# Side-chain changes in a nanobody against a DUF3243 protein

Target, a DUF3243 domain-containing protein from Bacillales: MEHTNGSAETNSKVENKLENMGSEKKDEILSSFEGFKDYLGGKVSLGKKMGLNEEQLANAAQKVGDYLAKKEEPRNREEKLLQELWKSGNEEEQHALSHLLVKLVG

Starting nanobody (VHH): EVQLVESGGGLVQAGGSLRLSCAASGFTFANDDRYWYRQAPGKQRVVVASIDSNGFTLYSNSVKGRFTISRDNAKNTVYLQMNSLKPEDTAVYYCARSPGSSVNAELHWGQGTQVTVSS

Folding the sequences together gives this model.
């Protein structure tokens, strides 16, 4: 499970991660709840800058959930949990979860 | 060395279409968020479309359903297909980029391309 990443020209990082790979097996999952919150929070913040109201933000979050449901390799345990919850629910439950996700990060 | 260059702007009649391109160089392209902003005369620059490295898109209400952002990572280029253009869409359009690795990353900006929609 490696990695990925991004960033940054600087950081193409590629850059640093490649150089250190032999020894850092620390599973990103342990620290990735904040990464997940940052990802979704960034989408919510961007939607607010675009003028979206709460229902529109929830609809956008629902599209993120739909995308996660198709993803075969979630990036962390939180995405995996959300993916499994999403697959278990019907559309109404997915929409309600989307509202909760907007509130969690917003 | 990050460079973003927009092209495709011009004069078009209301109801028409334009496709903007944003060619980028000088950075790693796989993990970034890409944006189109616009600035109408006398107004602040505002974001109208975004696409992230996962392909997830967002649009402002003013362009949703009419504009489509897309990306071609092999060409390191982002596009904005603008359909059903209105005079209110007249603005300088800027592409912008965030590296995506930090919530505090600064945006990198292009120099802009003028879009003018006449009635």
């Amino acid at each position: 499970m490696e990695h990925t990443n991004g960033s940054a020209e600087t950081n193409s990082k590629v850059e640093n991660k490649l150089e250190n790979m032999g020894s850092e097996k620390k599973d990103e999952i342990l620290s990735s709840f904040e990464g997940f919150k940052d990802y979704l929070g960034g989408k919510v913040s961007l939607g607010k800058k675009m003028g979206l109201n709460e229902e529109q933000l929830a609809n956008a979050a629902q599209k993120v959930g739909d995308y996660l449901a198709k993803k075969e390799e979630p990036r962390n345990r939180e995405e995996k949990l959300l993916q499994e919850l999403w697959k278990s629910g019907n559309e109404e439950e997915q929409h309600a979860l989307s509202h909760l996700l907007v509130k969690l990060v917003g | 060395e990050v460079q973003l260059v927009e092209s495709g702007g011009g004069l078009v009649q209301a109801g028409g279409s334009l496709r903007l391109s944003c060619a980028a160089s000088g950075f790693t392209f796989a993990n970034d968020d890409r944006y189109w902003y616009r600035q109408a005369p006398g107004k602040q620059r505002v974001v109208v479309a975004s696409i992230d490295s996962n392909g997830f898109t967002l649009y402002s209400n003013s362009v949703k359903g009419r504009f489509t952002i897309s990306r071609d990572n092999a060409k390191n280029t982002v596009y904005l297909q603008m359909n059903s253009l209105k005079p209110e869409d007249t603005a300088v359009y800027y592409c912008a980029r965030s590296p995506g690795s930090s919530v505090n990353a600064e945006l990198h900006w292009g120099q802009g391309t003028q879009v003018t929609v006449s009635s």

All structures and binding effects described here were computed, not measured. Residues are numbered sequentially along each chain, without an antibody numbering scheme.

The site was largely helical. In the starting model, the binder's Y35 (CDR1), V47 (framework) and L58 (CDR2) gathered around a hydrophobic patch formed by target L46 and M50. Binder D52, N54 and F56, all in CDR2, faced the region around target Y39, K43, K63, V64 and Y67, while framework N61 hydrogen-bonded to target Q56. Each mutant was built on and compared with the parent sequence, meaning the best design up to that point.

## CDR2 and neighboring CDR3

The D52Q/R97N mutant was evaluated as severely detrimental to predicted binding. Binder D52 had made a hydrogen bond to target Y39 and a salt bridge to K43, whereas R97 in CDR3 had no lasting contact. The mutant could not be placed reliably on the target. Glutamine is longer than aspartate and uncharged, so the salt bridge was a plausible casualty, although R97N may have contributed.

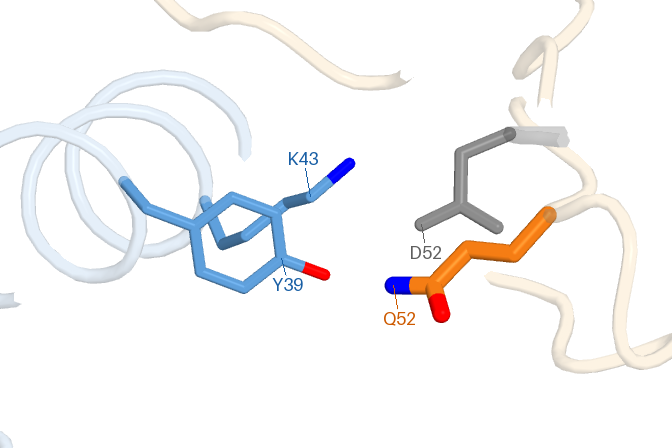
D52Q near target Y39 and K43, with the old side chain in gray, the new one in orange and target residues in blue. Throughout, dashed lines are the polar contacts of just the one model drawn; the discussion ignores those that don't recur across predictions.

With G55L/P99A in the sequence, predicted affinity was about the same. The pose shifted, but neither binder position 55 in CDR2 nor 99 in CDR3 engaged the target steadily before or after. The pair was not kept.

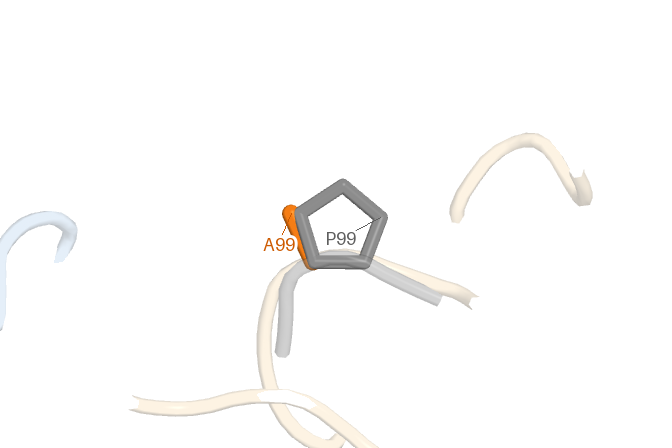
P99A, with the old binder laid onto the new pose and no target residue near enough to draw.

In modelled binding, the F56I mutant was improved. The binder's phenylalanine had rested against target K43, K63 and V64, and the isoleucine met Y67 in a shifted pose. Binder T57 gained a backbone hydrogen bond to target K63, and binder K64 no longer sat close to that same positive charge. The smaller, branched side chain may have let the loop settle more favorably. This mutant became the parent sequence.

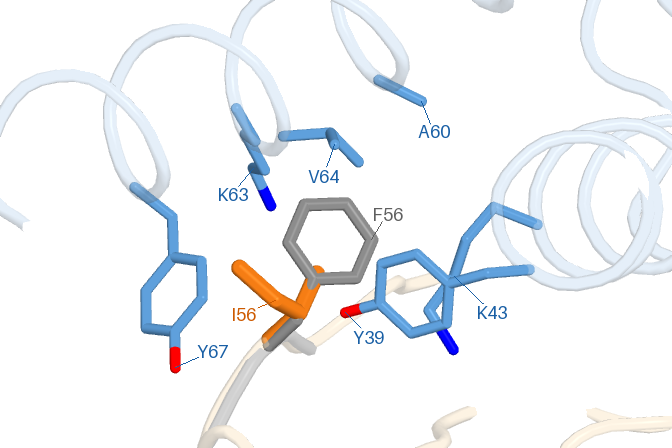
F56I among target Y39, K43, A60, K63, V64 and Y67.

D52P was predicted to weaken binding greatly. No dependable pose remained. Proline has no carboxylate to offer target Y39 and K43, and its ring restricts the backbone, so lost polar contacts, a distorted CDR2 or both could have been responsible. As a single change, it showed that binder position 52 was sensitive in its own right.

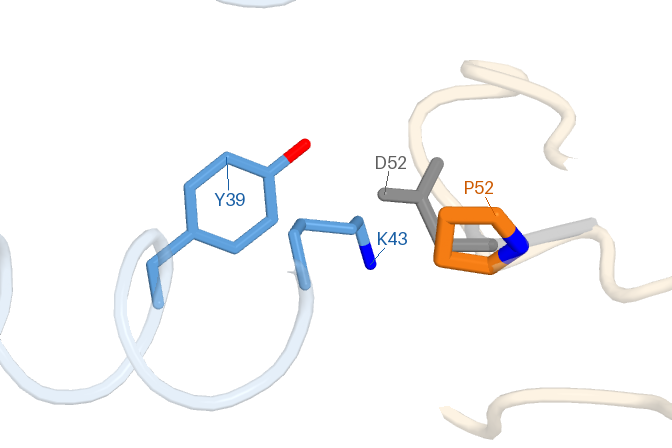
D52P laid onto the parent's pose, beside target Y39 and K43.

The computed verdict on S50K/D52S was strongly detrimental. Binder S50 in CDR2 had only grazed target L46 and M50, and the mutant had no convincing placement. Lysine brought a charge toward that hydrophobic patch, while serine removed the charge that had paired with target K43. This mutant could not separate the two effects.

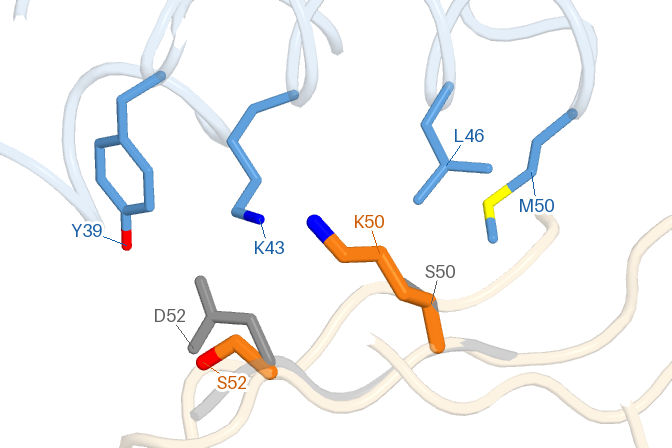
S50K/D52S laid onto the parent's pose, with target Y39, K43, L46 and M50.

Once T57A/L58V was introduced, predicted affinity was far lower. In the parent, binder L58 had nestled against target K43, L46, M50 and A60, but the mutant's pose was uncertain. Valine may have been too short to fill that space. Binder T57 bonded to target K63 through the backbone, which alanine could in principle preserve, so L58V was the likelier cause, though it was not tested alone.

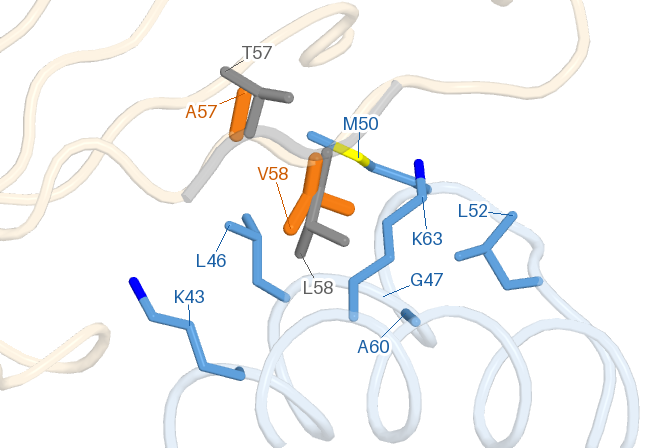
T57A/L58V with target K43, L46, M50, A60 and K63.

Predicted binding of the I56F/L58I mutant was impaired. The restored phenylalanine returned from target Y67 to K43, K63 and V64, and the backbone hydrogen bond of binder T57 disappeared. Binder I58 still reached target K43, L46 and M50, but no longer A60. Undoing F56I might have explained the decline by itself, leaving the cost of L58I unclear.

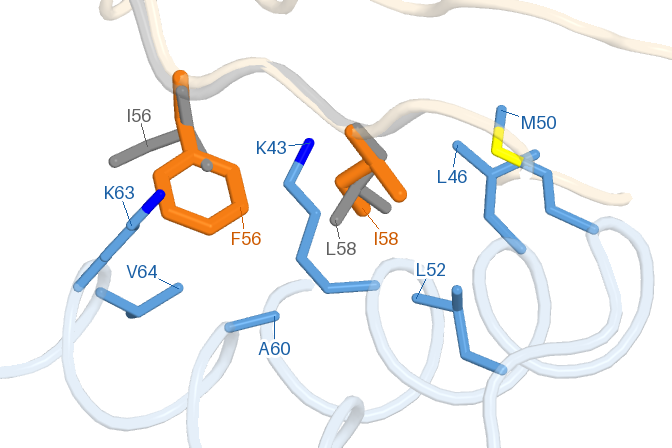
I56F/L58I near target K43, L46, M50, A60, K63 and V64, with the old binder laid onto the new pose.

S50K alone was predicted to weaken binding sharply. Even with binder D52 intact, no reliable pose emerged. The small serine had sat at the edge of target L46 and M50, where a lysine probably either crowded the interface or buried its charge without a partner. A residue with little contact can still have little room to grow.

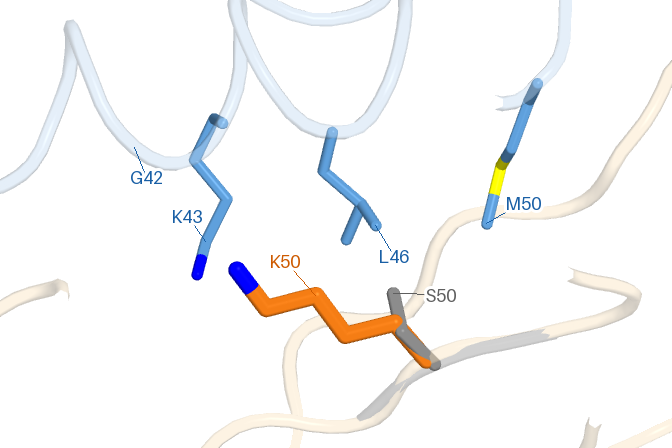
S50K laid onto the parent's pose, facing target G42, K43, L46 and M50.

## Around the rim of the interface

G100S was assessed as inconsequential for predicted binding. Neither glycine nor serine at this CDR3 position held a steady contact with the target, so the added hydroxyl apparently had nothing to engage. The parent sequence kept G100.

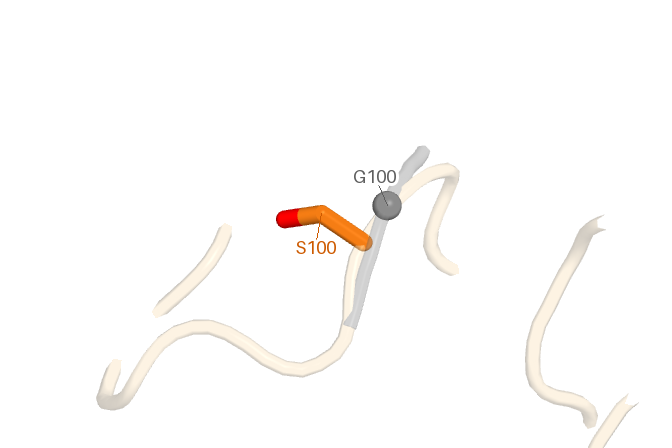
G100S, with no target residue close enough to show.

With T57Q in place, computed affinity was essentially unchanged. Binder Q57 made the same backbone hydrogen bond to target K63 as threonine had. A main-chain interaction can be fairly indifferent to the side chain, which probably explained the tolerance. The change was not carried forward.

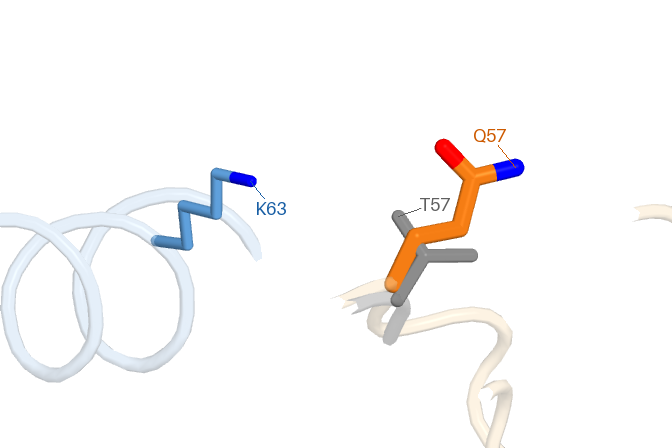
T57Q beside target K63.

In predicted binding, the N31D mutant was about level with the parent. This CDR1 position had no persistent target contact as either amide or acid, and the new negative charge formed no salt bridge. Asparagine stayed.

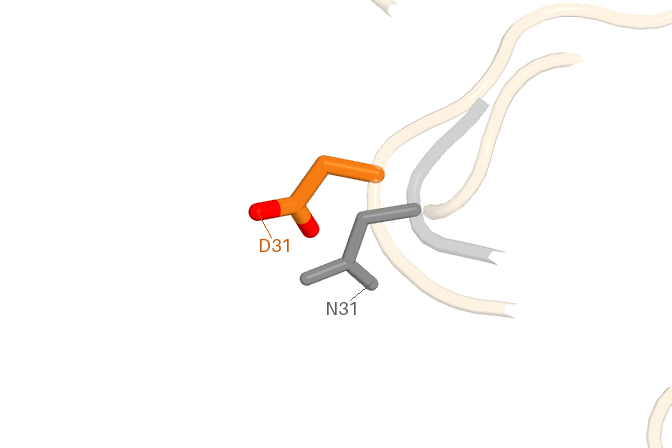
N31D, with no target residue within drawing range.

S50R was predicted to weaken binding severely. The serine's light contact with target L46 and M50 gave way to a complex with no trustworthy pose. Arginine, like lysine, is long and positively charged, and both seemed unsuited to this nonpolar spot. Whether size or charge mattered more remained open.

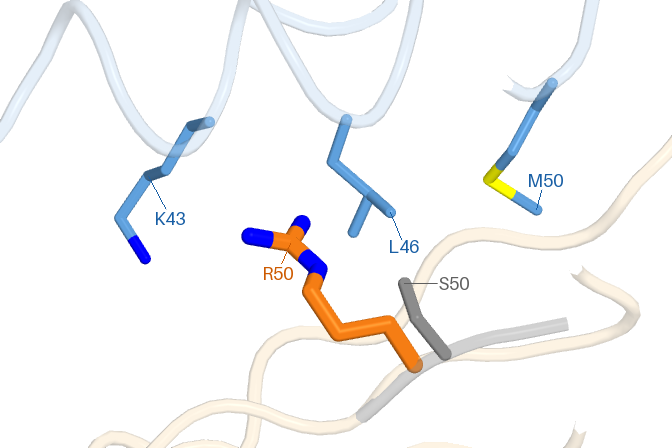
S50R facing target K43, L46 and M50.

## The CDR2 tip and the strand that follows

The computed verdict on D33N/N54F was beneficial. Binder N54 had hydrogen-bonded to target Y39 and Y67. Phenylalanine gave up those bonds and lay against both tyrosines as well as K26, I29 and L30, a largely nonpolar surface suited to an aromatic ring. In CDR1, D33 had brushed target K43, and N33 made no steady contact.

Elsewhere, binder N31 now touched target K25, and binder D52 traded its packing against K43 for packing against Y39 while keeping the salt bridge. The ring's broad contact was the likelier source of the gain, but the two changes were not separated. Both entered the parent sequence.

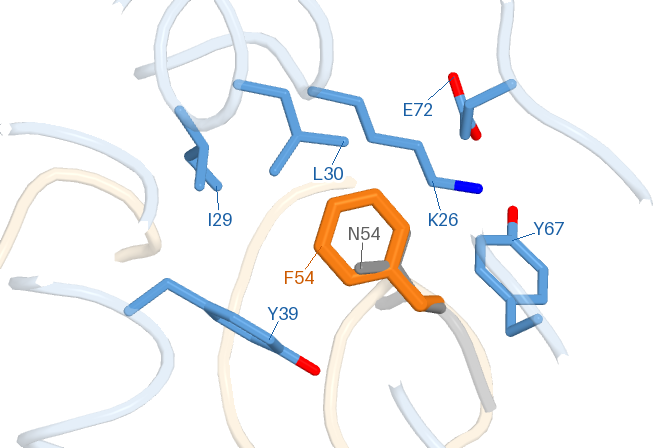
N54F among target K26, I29, L30, Y39, Y67 and E72, with the old binder laid onto the new pose.

Once L58G was in the sequence, predicted affinity was much lower. Leucine had covered target K43, L46 and M50, whereas glycine scarcely reached M50. The pose shifted, and packing was lost between binder D52 and target Y39 and between binder F54 and target I29. A new contact from binder V47 to target K49 did not compensate. The leucine thus appeared both to fill the hydrophobic patch and to position the rest of CDR2.

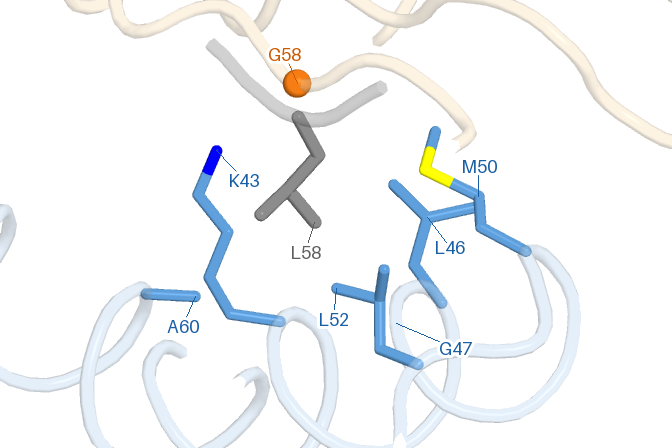
L58G opposite target K43, L46, G47, M50, L52 and A60.

Modelled binding of the S53A mutant was improved. Binder S53 had made a backbone hydrogen bond to target K26, while alanine only skimmed K25, K26 and I29. Binder N31 also lost its contact with K25, but F54 extended its packing to target L68 and E72. The benefit may therefore have been indirect, with better seating of the neighboring ring outweighing a lost hydrogen bond. S53A joined the parent sequence.

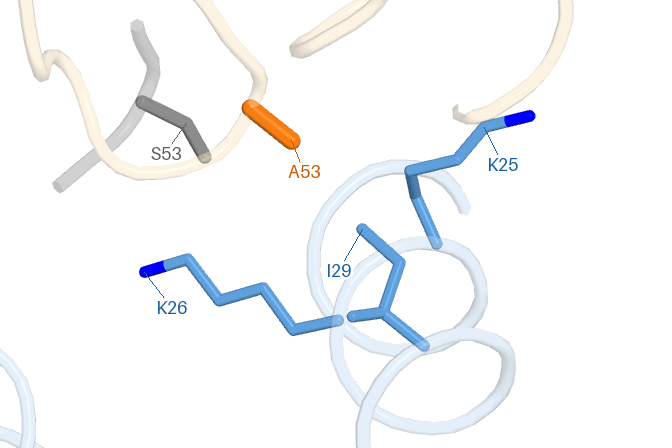
S53A beside target K25, K26 and I29.

T28V/F54N was predicted to weaken binding greatly. Asparagine regained its hydrogen bonds to target Y39 and Y67 but kept only Y67 from the ring's wide packing surface. Binder D52 and I56 picked up packing against target K43, while I56 lost target V64 and binder N31 lost target G22. In CDR1, T28V removed only a faint contact with target M21. The result again suggested that nonpolar burial at position 54 was worth more than the hydrogen bonds, although a second change again prevented a clean attribution.

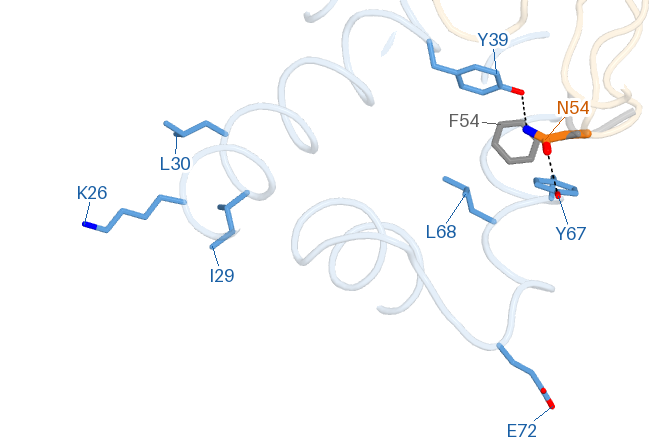
F54N among target K26, I29, L30, Y39, Y67, L68 and E72.

Y59W was evaluated as detrimental to predicted binding. Binder Y59 in CDR2 had lightly touched target M50 and L52, and tryptophan did the same while also grazing K63. These marginal contacts did not explain the decline.

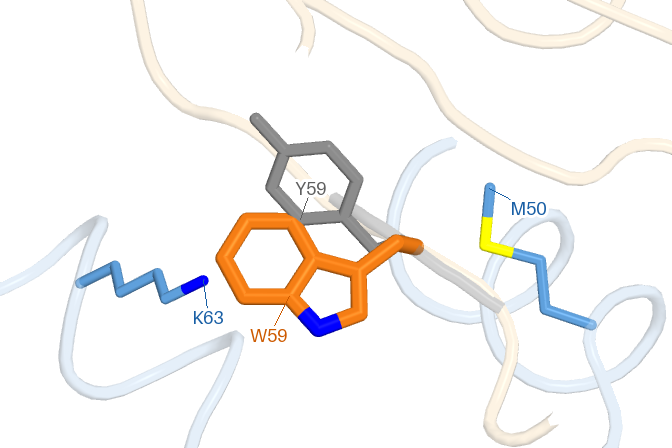
Y59W near target M50 and K63.

With L58W/G100L introduced, computed affinity was far lower. Binder L58 had fitted against target K43, L46 and M50, and binder G100 had just reached target K25. The mutant found no dependable pose. Tryptophan may have overfilled the leucine's space, though a bulky replacement for the flexible CDR3 glycine could also have interfered.

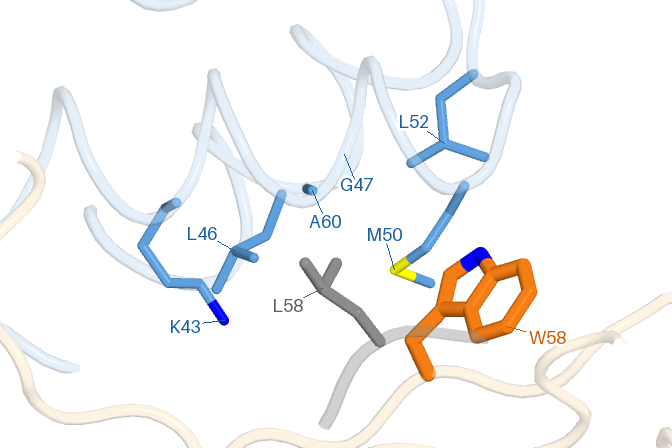
L58W opposite target K43, L46, G47, M50, L52 and A60.

## The interface as a whole

The best design of the series carried D33N/S53A/N54F/F56I. It ranked far above the start in predicted binding, and its interface was modelled with confidence.

Final nanobody: EVQLVESGGGLVQAGGSLRLSCAASGFTFANDNRYWYRQAPGKQRVVVASIDAFGITLYSNSVKGRFTISRDNAKNTVYLQMNSLKPEDTAVYYCARSPGSSVNAELHWGQGTQVTVSS

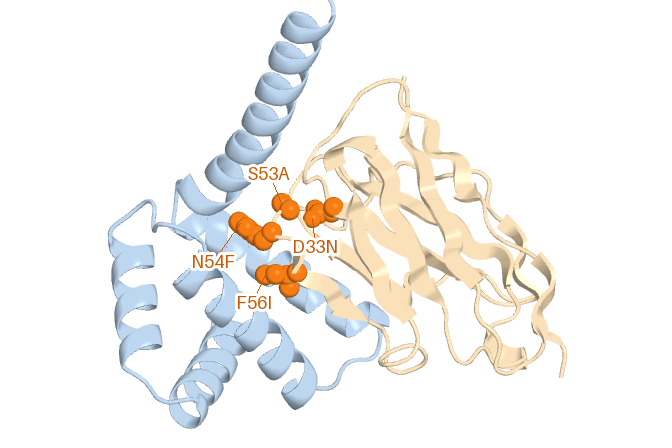
The final complex, with the target in pale blue, the binder in pale orange and side chains that differ from the start as orange spheres.

Against this target, the predictions favored an interface carried by CDR2. Binder position 52 did best as aspartate, pairing with target K43 and hydrogen-bonding to Y39. The leading designs had phenylalanine at 54, spread across target I29, L30, Y39 and Y67, with a small alanine beside it at 53. Medium-sized aliphatic side chains suited the following strand: isoleucine at 56 against target V64 and Y67, and leucine at 58 against K43, L46 and M50. Between them, either threonine or glutamine preserved the backbone hydrogen bond to target K63.

Around this core, binder Y35, V47, S60 and V103 helped cover the target's L46 and M50 patch. Binder N61 and the backbone at P99 added hydrogen bonds to target Q56 and K25, respectively.

The predictions argued against replacing D52, putting a long positive side chain at 50, stripping 58 down to glycine or enlarging Y59 to tryptophan. Valine or tryptophan at 58 and asparagine at 54 were also disfavored, though only on the evidence of paired changes. Overall, they favored a binder that kept its salt bridge to target K43 and flanked it with closely fitting hydrophobic side chains.